User: The target is cyclic pyranopterin monophosphate synthase MoaC from an unclassified Anaeromyxobacter.

Target sequence: MKMIDVGAKPKTERVAVARGFVAMSAETVARVERGDVEKGDVLAAARLAGVMAAKKTPELVPLCHPIALSAVDVEAEPGPRGVAVSATVRTVDRTGVEMEALAAVAAACLTIYDMLKRYEKGMRIEGLELVEKKGGRSGHWRRDAGAAAAPAPTPASRGRGRARRRA

Starting binder: HDDDDEDDRRNRRRTLQVLEMVRRAMEELGDKGAIKVQINLNGRDADGRRIPDFKIKWIPSDDPEEEMRELNREIRELRRQ

Predicted complex (target, then binder):
Amino acid sequence: MKMIDVGAKPKTERVAVARGFVAMSAETVARVERGDVEKGDVLAAARLAGVMAAKKTPELVPLCHPIALSAVDVEAEPGPRGVAVSATVRTVDRTGVEMEALAAVAAACLTIYDMLKRYEKGMRIEGLELVEKKGGRSGHWRRDAGAAAAPAPTPASRGRGRARRRA
Amino acid sequence: HDDDDEDDRRNRRRTLQVLEMVRRAMEELGDKGAIKVQINLNGRDADGRRIPDFKIKWIPSDDPEEEMRELNREIRELRRQ
């Protein structure tokens, strides 16, 4: 039996989800929640930084090819031990978008650190990891939740609360 | 709720700052997309103050120049207030 090279992979819908966490003291979380941060809105800045990094991933990871993205969605959510970050990236292409999702989370976490470092230099960026990928011939992969897993959150909910759209 | 006017003023300032960051980011990206901002005004903090939440998402757009014009219009309107 002869193996046949069927050419390049087809373009298909692909999704990747990544997460991370910026560990910080309760005092620093309270500053974020109150909006008491000199440099501005930490959560909005982190979300925006993640969007930009996903779009600029070849500039950060030199061997990644440019990919036309269909959507980039970045969440940052404060909690008792710090700020949980997640990113969902979508495309229709021959390759997945795992690196774009990871880059988005990394940049969001760096932005959170930068905006809060005058209050707490000892923050830690933790648990930067791929959570889920969908699409392509390998199909669906999802990270199993384990005991003693890093404190990174589950992927951010898209249906939480009512929202008012703006461009 | 003696603080409603103060909350509104603070939240308008926050919204303007976020939209200005978005404009700068869209100018830097210069691509066929738009950064969409959804503003959720339903939340309150532990003190009862209204807190906006800014969901930020990038998507392709058929008319990114119109998206930029709309964003600039919103920024101008907020500055007038």
């Amino acid at each position: 039996m002869k193996m046949i090279d069927v050419g390049a992979k087809p373009k298909t819908e692909r999704v990747a989800v990544a997460r991370g966490f910026v560990a910080m003291s309760a005092e620093t979380v309270a500053r974020v929640e109150r909006g008491d941060v000199e440099k501005g809105d930490v959560l909005a800045a982190a979300r925006l930084a993640g969007v930009m990094a996903a779009k600029k991933t070849p500039e950060l990871v030199p061997l990644c090819h440019p990919i036309a993205l269909s959507a980039v969605d970045v969440e940052a959510e404060p909690g008792p031990r710090g700020v949980a970050v997640s990113a969902t990236v979508r495309t229709v292409d021959r390759t997945g978008v795992e690196m774009e999702a990871l880059a988005a989370v990394a940049a969001a976490c760096l932005t959170i650190y930068d905006m809060l470092k005058r209050y707490e230099k000892g923050m830690r960026i933790e648990g930067l990891e791929l959570v889920e990928k969908k699409g392509g011939r390998s199909g669906h992969w999802r990270r199993d939740a384990g005991a003693a897993a890093a404190p990174a959150p589950t992927p951010a909910s898209r249906g939480r609360g009512r929202a008012r759209r703006r461009a | 709720h003696d603080d409603d006017d103060e909350d509104d003023r603070r939240n308008r300032r926050r919204t303007l700052q976020v939209l200005e960051m978005v404009r700068r980011a869209m100018e830097e990206l210069g691509d066929k997309g738009a950064i969409k901002v959804q503003i959720n005004l339903n939340g309150r903090d532990a003190d009862g103050r209204r807190i906006p939440d800014f969901k930020i998402k990038w998507i392709p757009s058929d008319d990114p120049e119109e998206e930029m014009r709309e964003l600039n219009r919103e920024i101008r309107e907020l500055r007038r207030q």

Model: Every structure and change in binding described here is predicted, not measured.

User: The binder's Ala25 touches target Leu48 and Met52, while its Lys55 pairs with target Glu75 near Arg47. Do Ala25 to Asp and Lys55 to Glu increase predicted binding, decrease it or leave it unchanged?

Model: They decrease it. Asp25 puts a charge against the same hydrophobic residues, Glu55 loses the salt bridge, and binder Asp31 parts from target Lys55. Either change could be responsible.

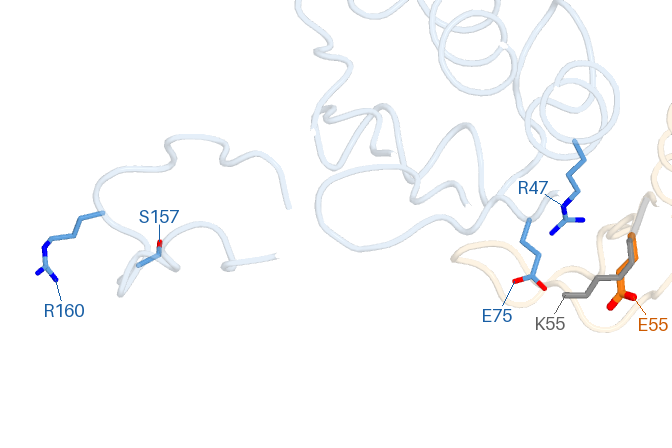
Lys55 to Glu near target Arg47 and Glu75, with the old side chain gray, the new one orange and target residues blue. Here and below, any dashes link polar atoms that lie close in one sampled model; a bond that most other predictions lack is treated as absent in the text.

User: Binder Lys36 and Gln38 touch Ala167 and Ala163 in the target's tail. Are Lys36 to Glu and Gln38 to Asp an upgrade?

Model: No, more of a predicted sidegrade. Neither new residue keeps a steady contact, suggesting those tail contacts matter little.

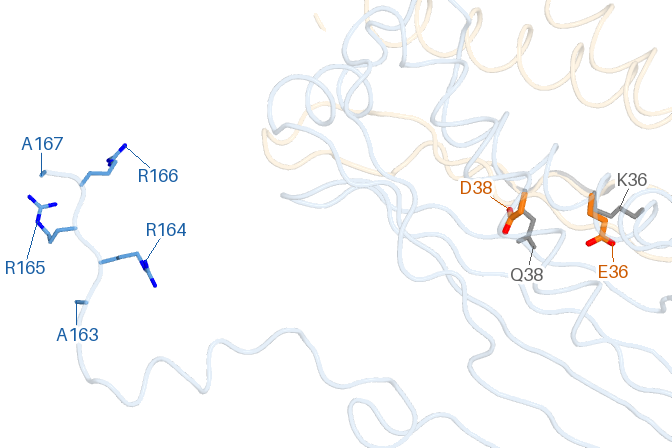
Lys36 to Glu and Gln38 to Asp, with target Ala163 through Ala167.

User: Binder Leu29 rests against target Lys55, and binder Asp53 pairs with target Arg47. With Leu29 to Asp and Asp53 to Tyr, how does binding compare with the best design so far?

Model: It is predicted to be weaker. Asp29 reaches target Met52 and pairs with Lys55, and Tyr53 hydrogen-bonds to Arg47 and Glu75. However, binder Glu28 loses target Met52 and Lys56, so the new polar contacts may not repay a disturbed helix contact.

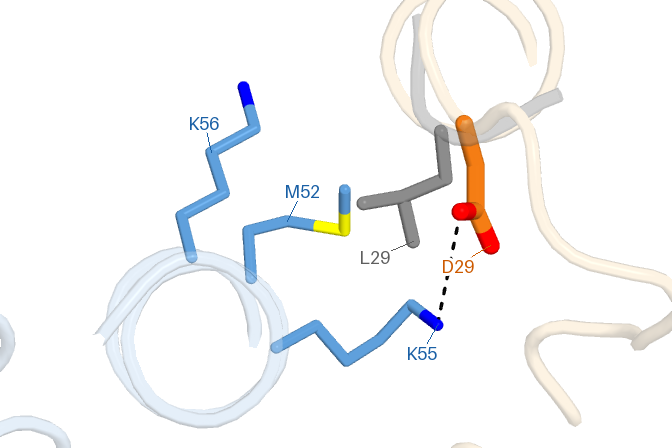
Leu29 to Asp beside target Met52, Lys55 and Lys56.

User: Binder Met21 touches target Ala45, and binder Phe54 lies against target Asp41 and Ala44, with a backbone hydrogen bond to Arg47. Evaluate Met21 to Ile with Phe54 to Val: better, worse or equivalent?

Model: A far worse binder in the prediction, with no reliable placement on the target. The shorter, branched side chains may fail to fill the space over the alanines, though their effects cannot be separated.

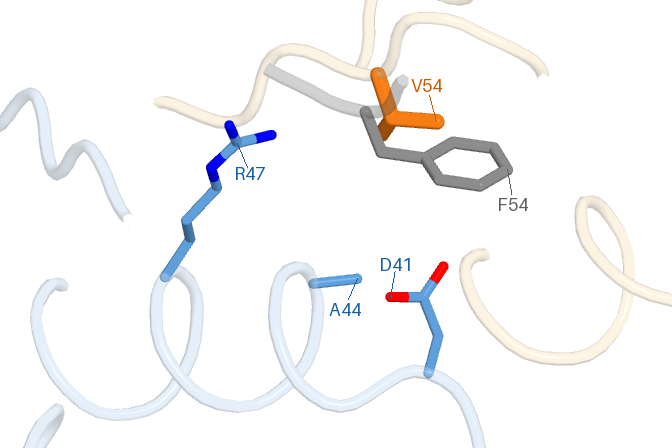
Phe54 to Val with target Asp41, Ala44 and Arg47.

User: Binder Ile35 contacts target Leu48, and binder Lys55 pairs with target Glu75. Imagine Ile35 to Lys with Lys55 to Asp. How would affinity compare?

Model: Predicted affinity is much lower, and the binding arrangement becomes uncertain. Plausibly, lysine spoils a hydrophobic contact while aspartate turns attraction to Glu75 into repulsion.

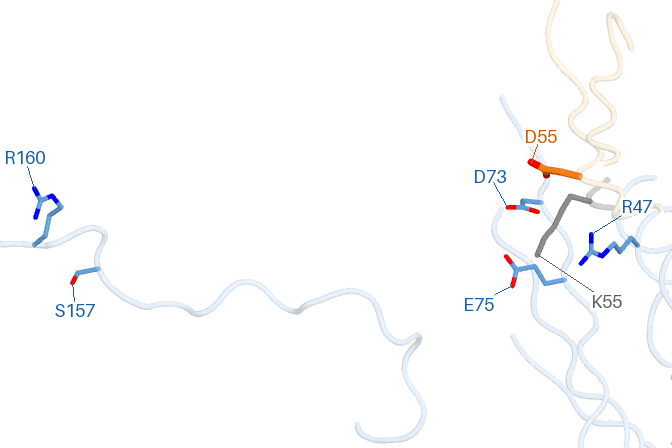
Lys55 to Asp near target Arg47, Asp73 and Glu75.

User: Binder Leu19 has no steady target contact, and binder Asp53 forms a salt bridge with target Arg47. Would you expect Leu19 to Arg and Asp53 to Asn to loosen the hold?

Model: No, the predicted hold is about the same. Arg19 makes no lasting contact, and Asn53 hydrogen-bonds to Arg47, so the charge at 53 seems dispensable.

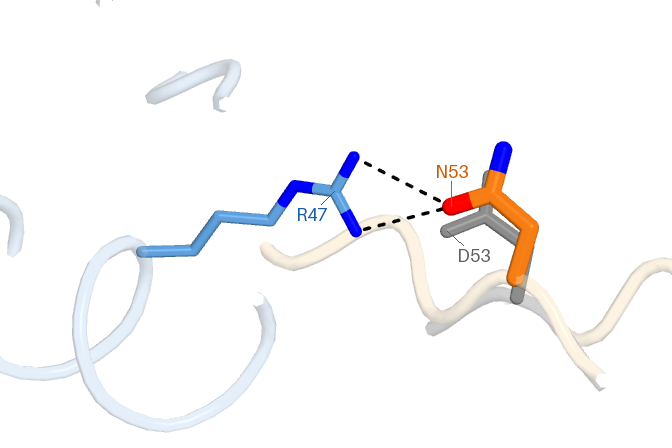
Asp53 to Asn beside target Arg47.

User: Binder Asp45 lacks a steady contact. Binder Trp58 lies against target Val51, Lys55, Leu69 and Val72, bonding backbone to backbone with Val72. Classify the effect on binding of Asp45 to Asn with Trp58 to Tyr.

Model: Predicted binding increases, making this the best design so far. Tyr58 keeps those contacts and adds a hydrogen bond to target Lys55, while Asn45 touches target Arg34. A ring with a polar tip seems to suit this site, but either change may contribute.

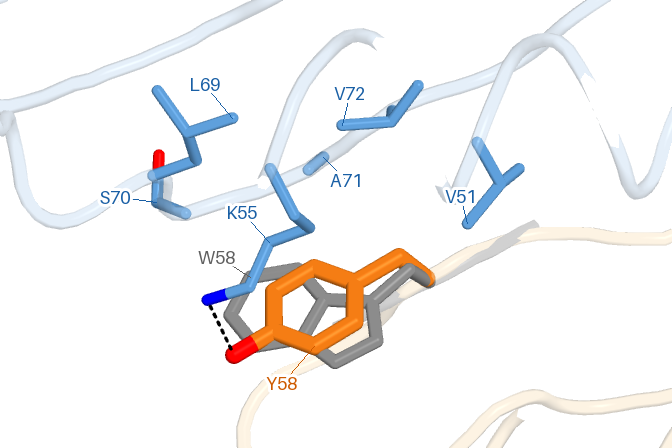
Trp58 to Tyr among target Val51, Lys55, Leu69 and Val72.

User: Binder Tyr58 now occupies that site and hydrogen-bonds to target Lys55. Is Tyr58 to Arg an upgrade?

Model: No, a large predicted downgrade. Arg58 keeps the backbone bond but loses Leu69 and the hydrogen bond to Lys55. A positive charge beside that lysine, in largely hydrophobic surroundings, probably explains the drop.

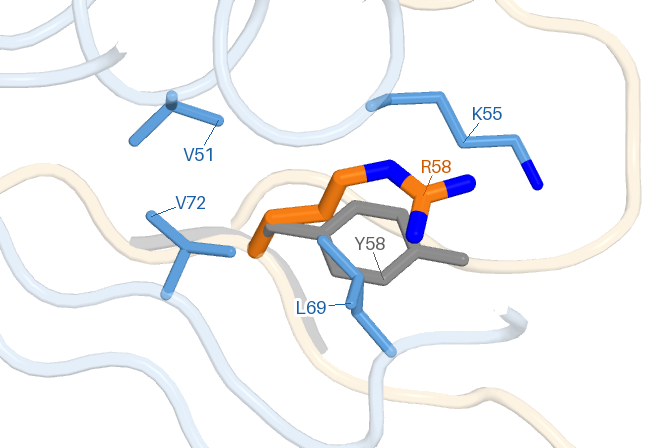
Tyr58 to Arg among target Val51, Lys55, Leu69 and Val72.

User: Binder Asn45 touches target Arg34. Describe how the Asn45 to Leu variant binds compared with the best design so far.

Model: It is predicted to bind about as well. Leucine also touches Arg34, so this loop position appears to accept polar or nonpolar side chains.

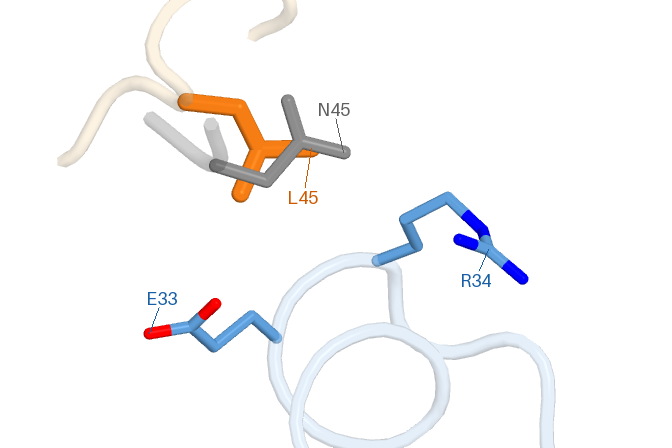
Asn45 to Leu near target Glu33 and Arg34.

User: Back at binder Tyr58, set against target Val51, Lys55, Leu69 and Val72, evaluate Tyr58 to Gln: better, worse or equivalent?

Model: A worse binder, as modelled. Gln58 keeps the Val72 backbone bond and hydrogen-bonds to Leu69's backbone, but loses Val51 and the bond to Lys55. Even without a charge clash, the aromatic ring seems to be missed.

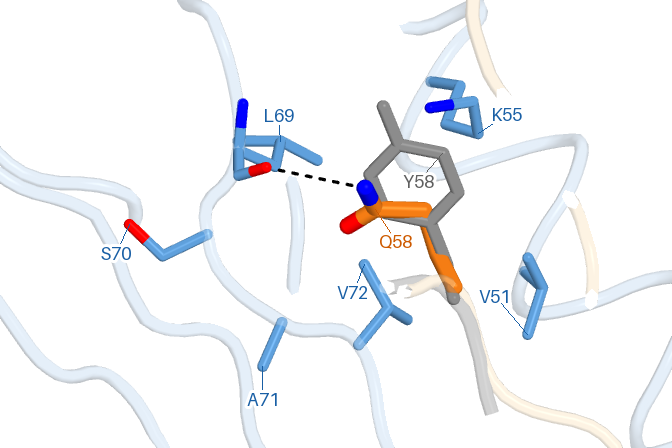
Tyr58 to Gln with target Val51, Lys55 and Leu69 through Val72.

User: Binder Lys32 sits in a loop without steady target contact. If only Lys32 to Asp were made, how would affinity compare?

Model: Predicted affinity is higher, and this becomes the best design so far. Asp32 only grazes target Lys55, so the gain may come from replacing a positive charge with a negative one near that lysine.

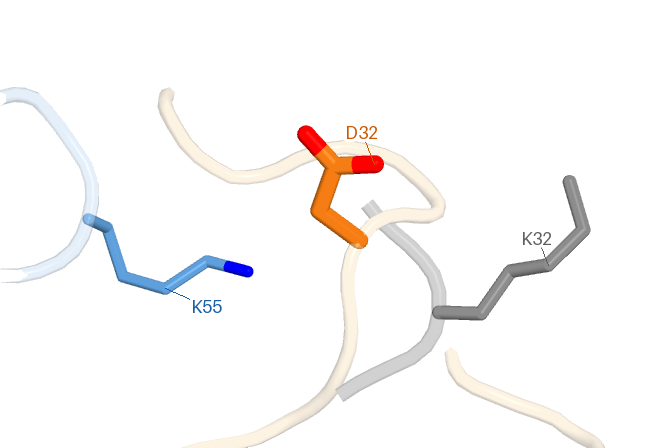
Lys32 to Asp near target Lys55.

User: Binder Ile39 has no steady contact at this stage, and binder Pro60 touches target Ser70. Would Ile39 to Thr with Pro60 to Lys loosen the hold?

Model: No, the predicted hold tightens, and both changes carry forward. Lys60 adds a backbone hydrogen bond with Ser70, plausibly because it has the amide hydrogen proline lacks. Binder Asp31 also pairs with target Lys55, and binder Ile35 reaches Val51. Thr39 makes no steady contact, though an indirect contribution remains possible.

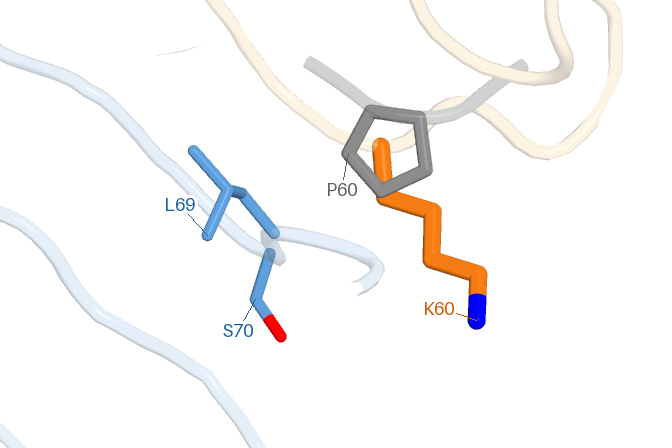
Pro60 to Lys beside target Leu69 and Ser70.

User: Glu67, in the binder's second helix, makes no lasting target contact. Classify the effect of Glu67 to His on binding.

Model: Essentially unchanged in the prediction. His67 also stays clear of the target, which likely explains it.

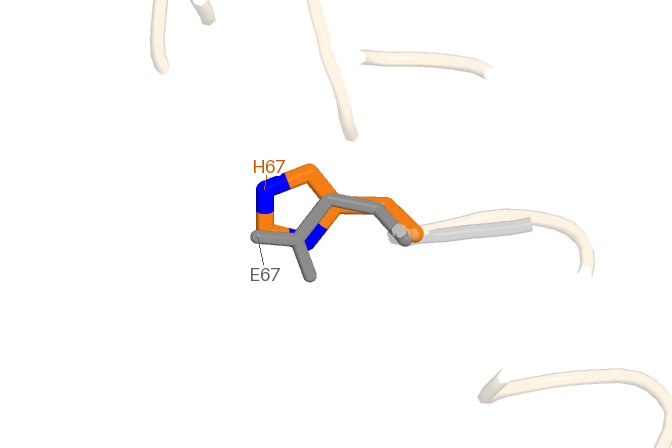
Glu67 to His, with no target residue close enough to draw.

User: Binder Asn72, in the same helix, also lacks a steady contact. Is Asn72 to Glu an upgrade?

Model: No, a predicted sidegrade. Glu72 finds no partner, so its charge probably lies too far away to matter.

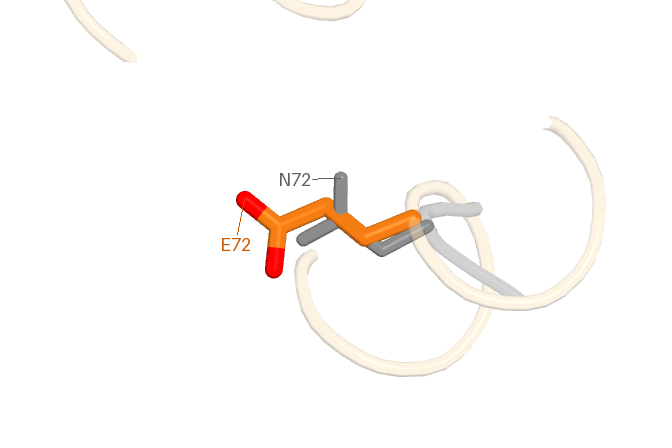
Asn72 to Glu, with no target residue near enough to show.

User: Binder Glu28 touches target Met52 and pairs with Lys56, while binder Ile56 rests on target Ala44 and Leu48. How does a variant with Glu28 to Asn and Ile56 to Asp bind compared with the best design so far?

Model: Far more weakly, by prediction, and no dependable complex emerges. Asp56 would bury a charge on a hydrophobic patch, and Asn28 cannot form the salt bridge. Both could contribute.

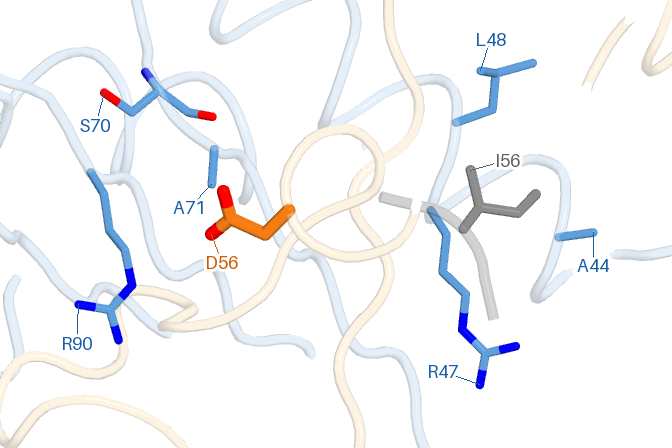
Ile56 to Asp, overlaid on the earlier design's pose, with target Ala44, Arg47 and Leu48.

User: His1 and Asp5, at the binder's N-terminus, have no steady target contacts. Evaluate His1 to Ser with Asp5 to Glu: better, worse or equivalent?

Model: Equivalent, as computed. Neither replacement engages the target, so this end seems to contribute little.

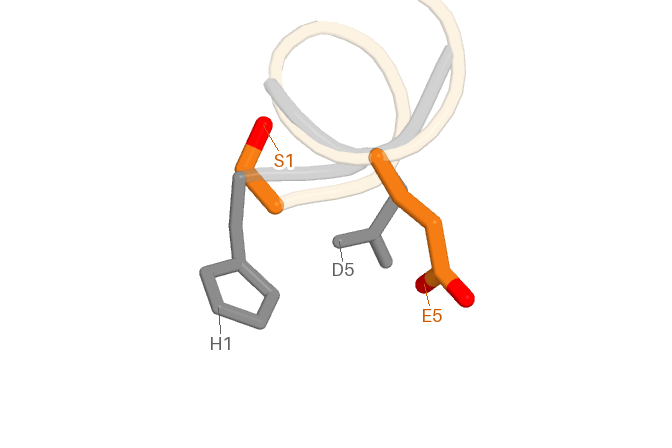
His1 to Ser and Asp5 to Glu, with the old binder overlaid on the new pose and no target residue close enough to draw.

User: Which design is best overall?

Model: The one carrying Lys32 to Asp, Ile39 to Thr, Asp45 to Asn, Trp58 to Tyr and Pro60 to Lys. It is predicted to bind far better than the start, with a confidently modelled interface.

Final binder: HDDDDEDDRRNRRRTLQVLEMVRRAMEELGDDGAIKVQTNLNGRNADGRRIPDFKIKYIKSDDPEEEMRELNREIRELRRQ

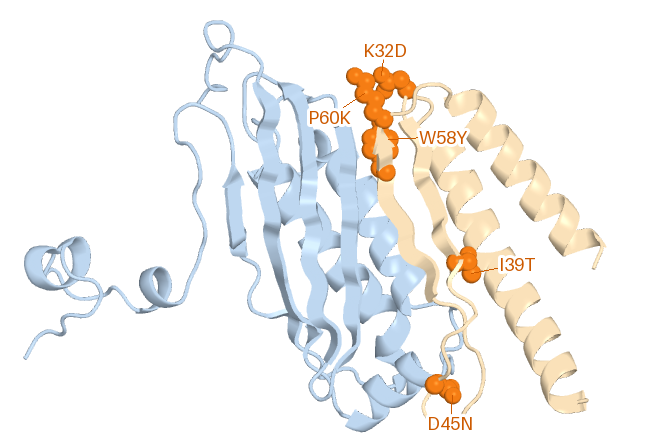
The whole final complex, with the target pale blue, the binder pale orange and side chains that differ from the start as orange spheres.

User: What does this target want from a binder?

Model: The predictions favor nonpolar cover for the target's helical face from Ala44 to Met52, supplied by binder Val18, Met21, Ala25, Leu29, Ile35, Phe54 and Ile56. Variants that put charges in this group or shortened its large side chains fared worse, though always with two changes at once.

They also favor a strand whose backbone bonds to target Val72 and Ser70, with an aromatic residue at binder position 58 and a backbone hydrogen donor at 60. Tyrosine at 58 covers Val51 and Leu69 while bonding to target Lys55; arginine and glutamine there are best avoided.

Around the edges, the favored design places acidic binder residues 28, 31 and 32 near target Lys55 and Lys56, a hydrogen-bond acceptor at 53 for Arg47, and binder Lys55 opposite Glu75. Binder positions 1, 5, 45, 67 and 72 appear tolerant of the changes tried.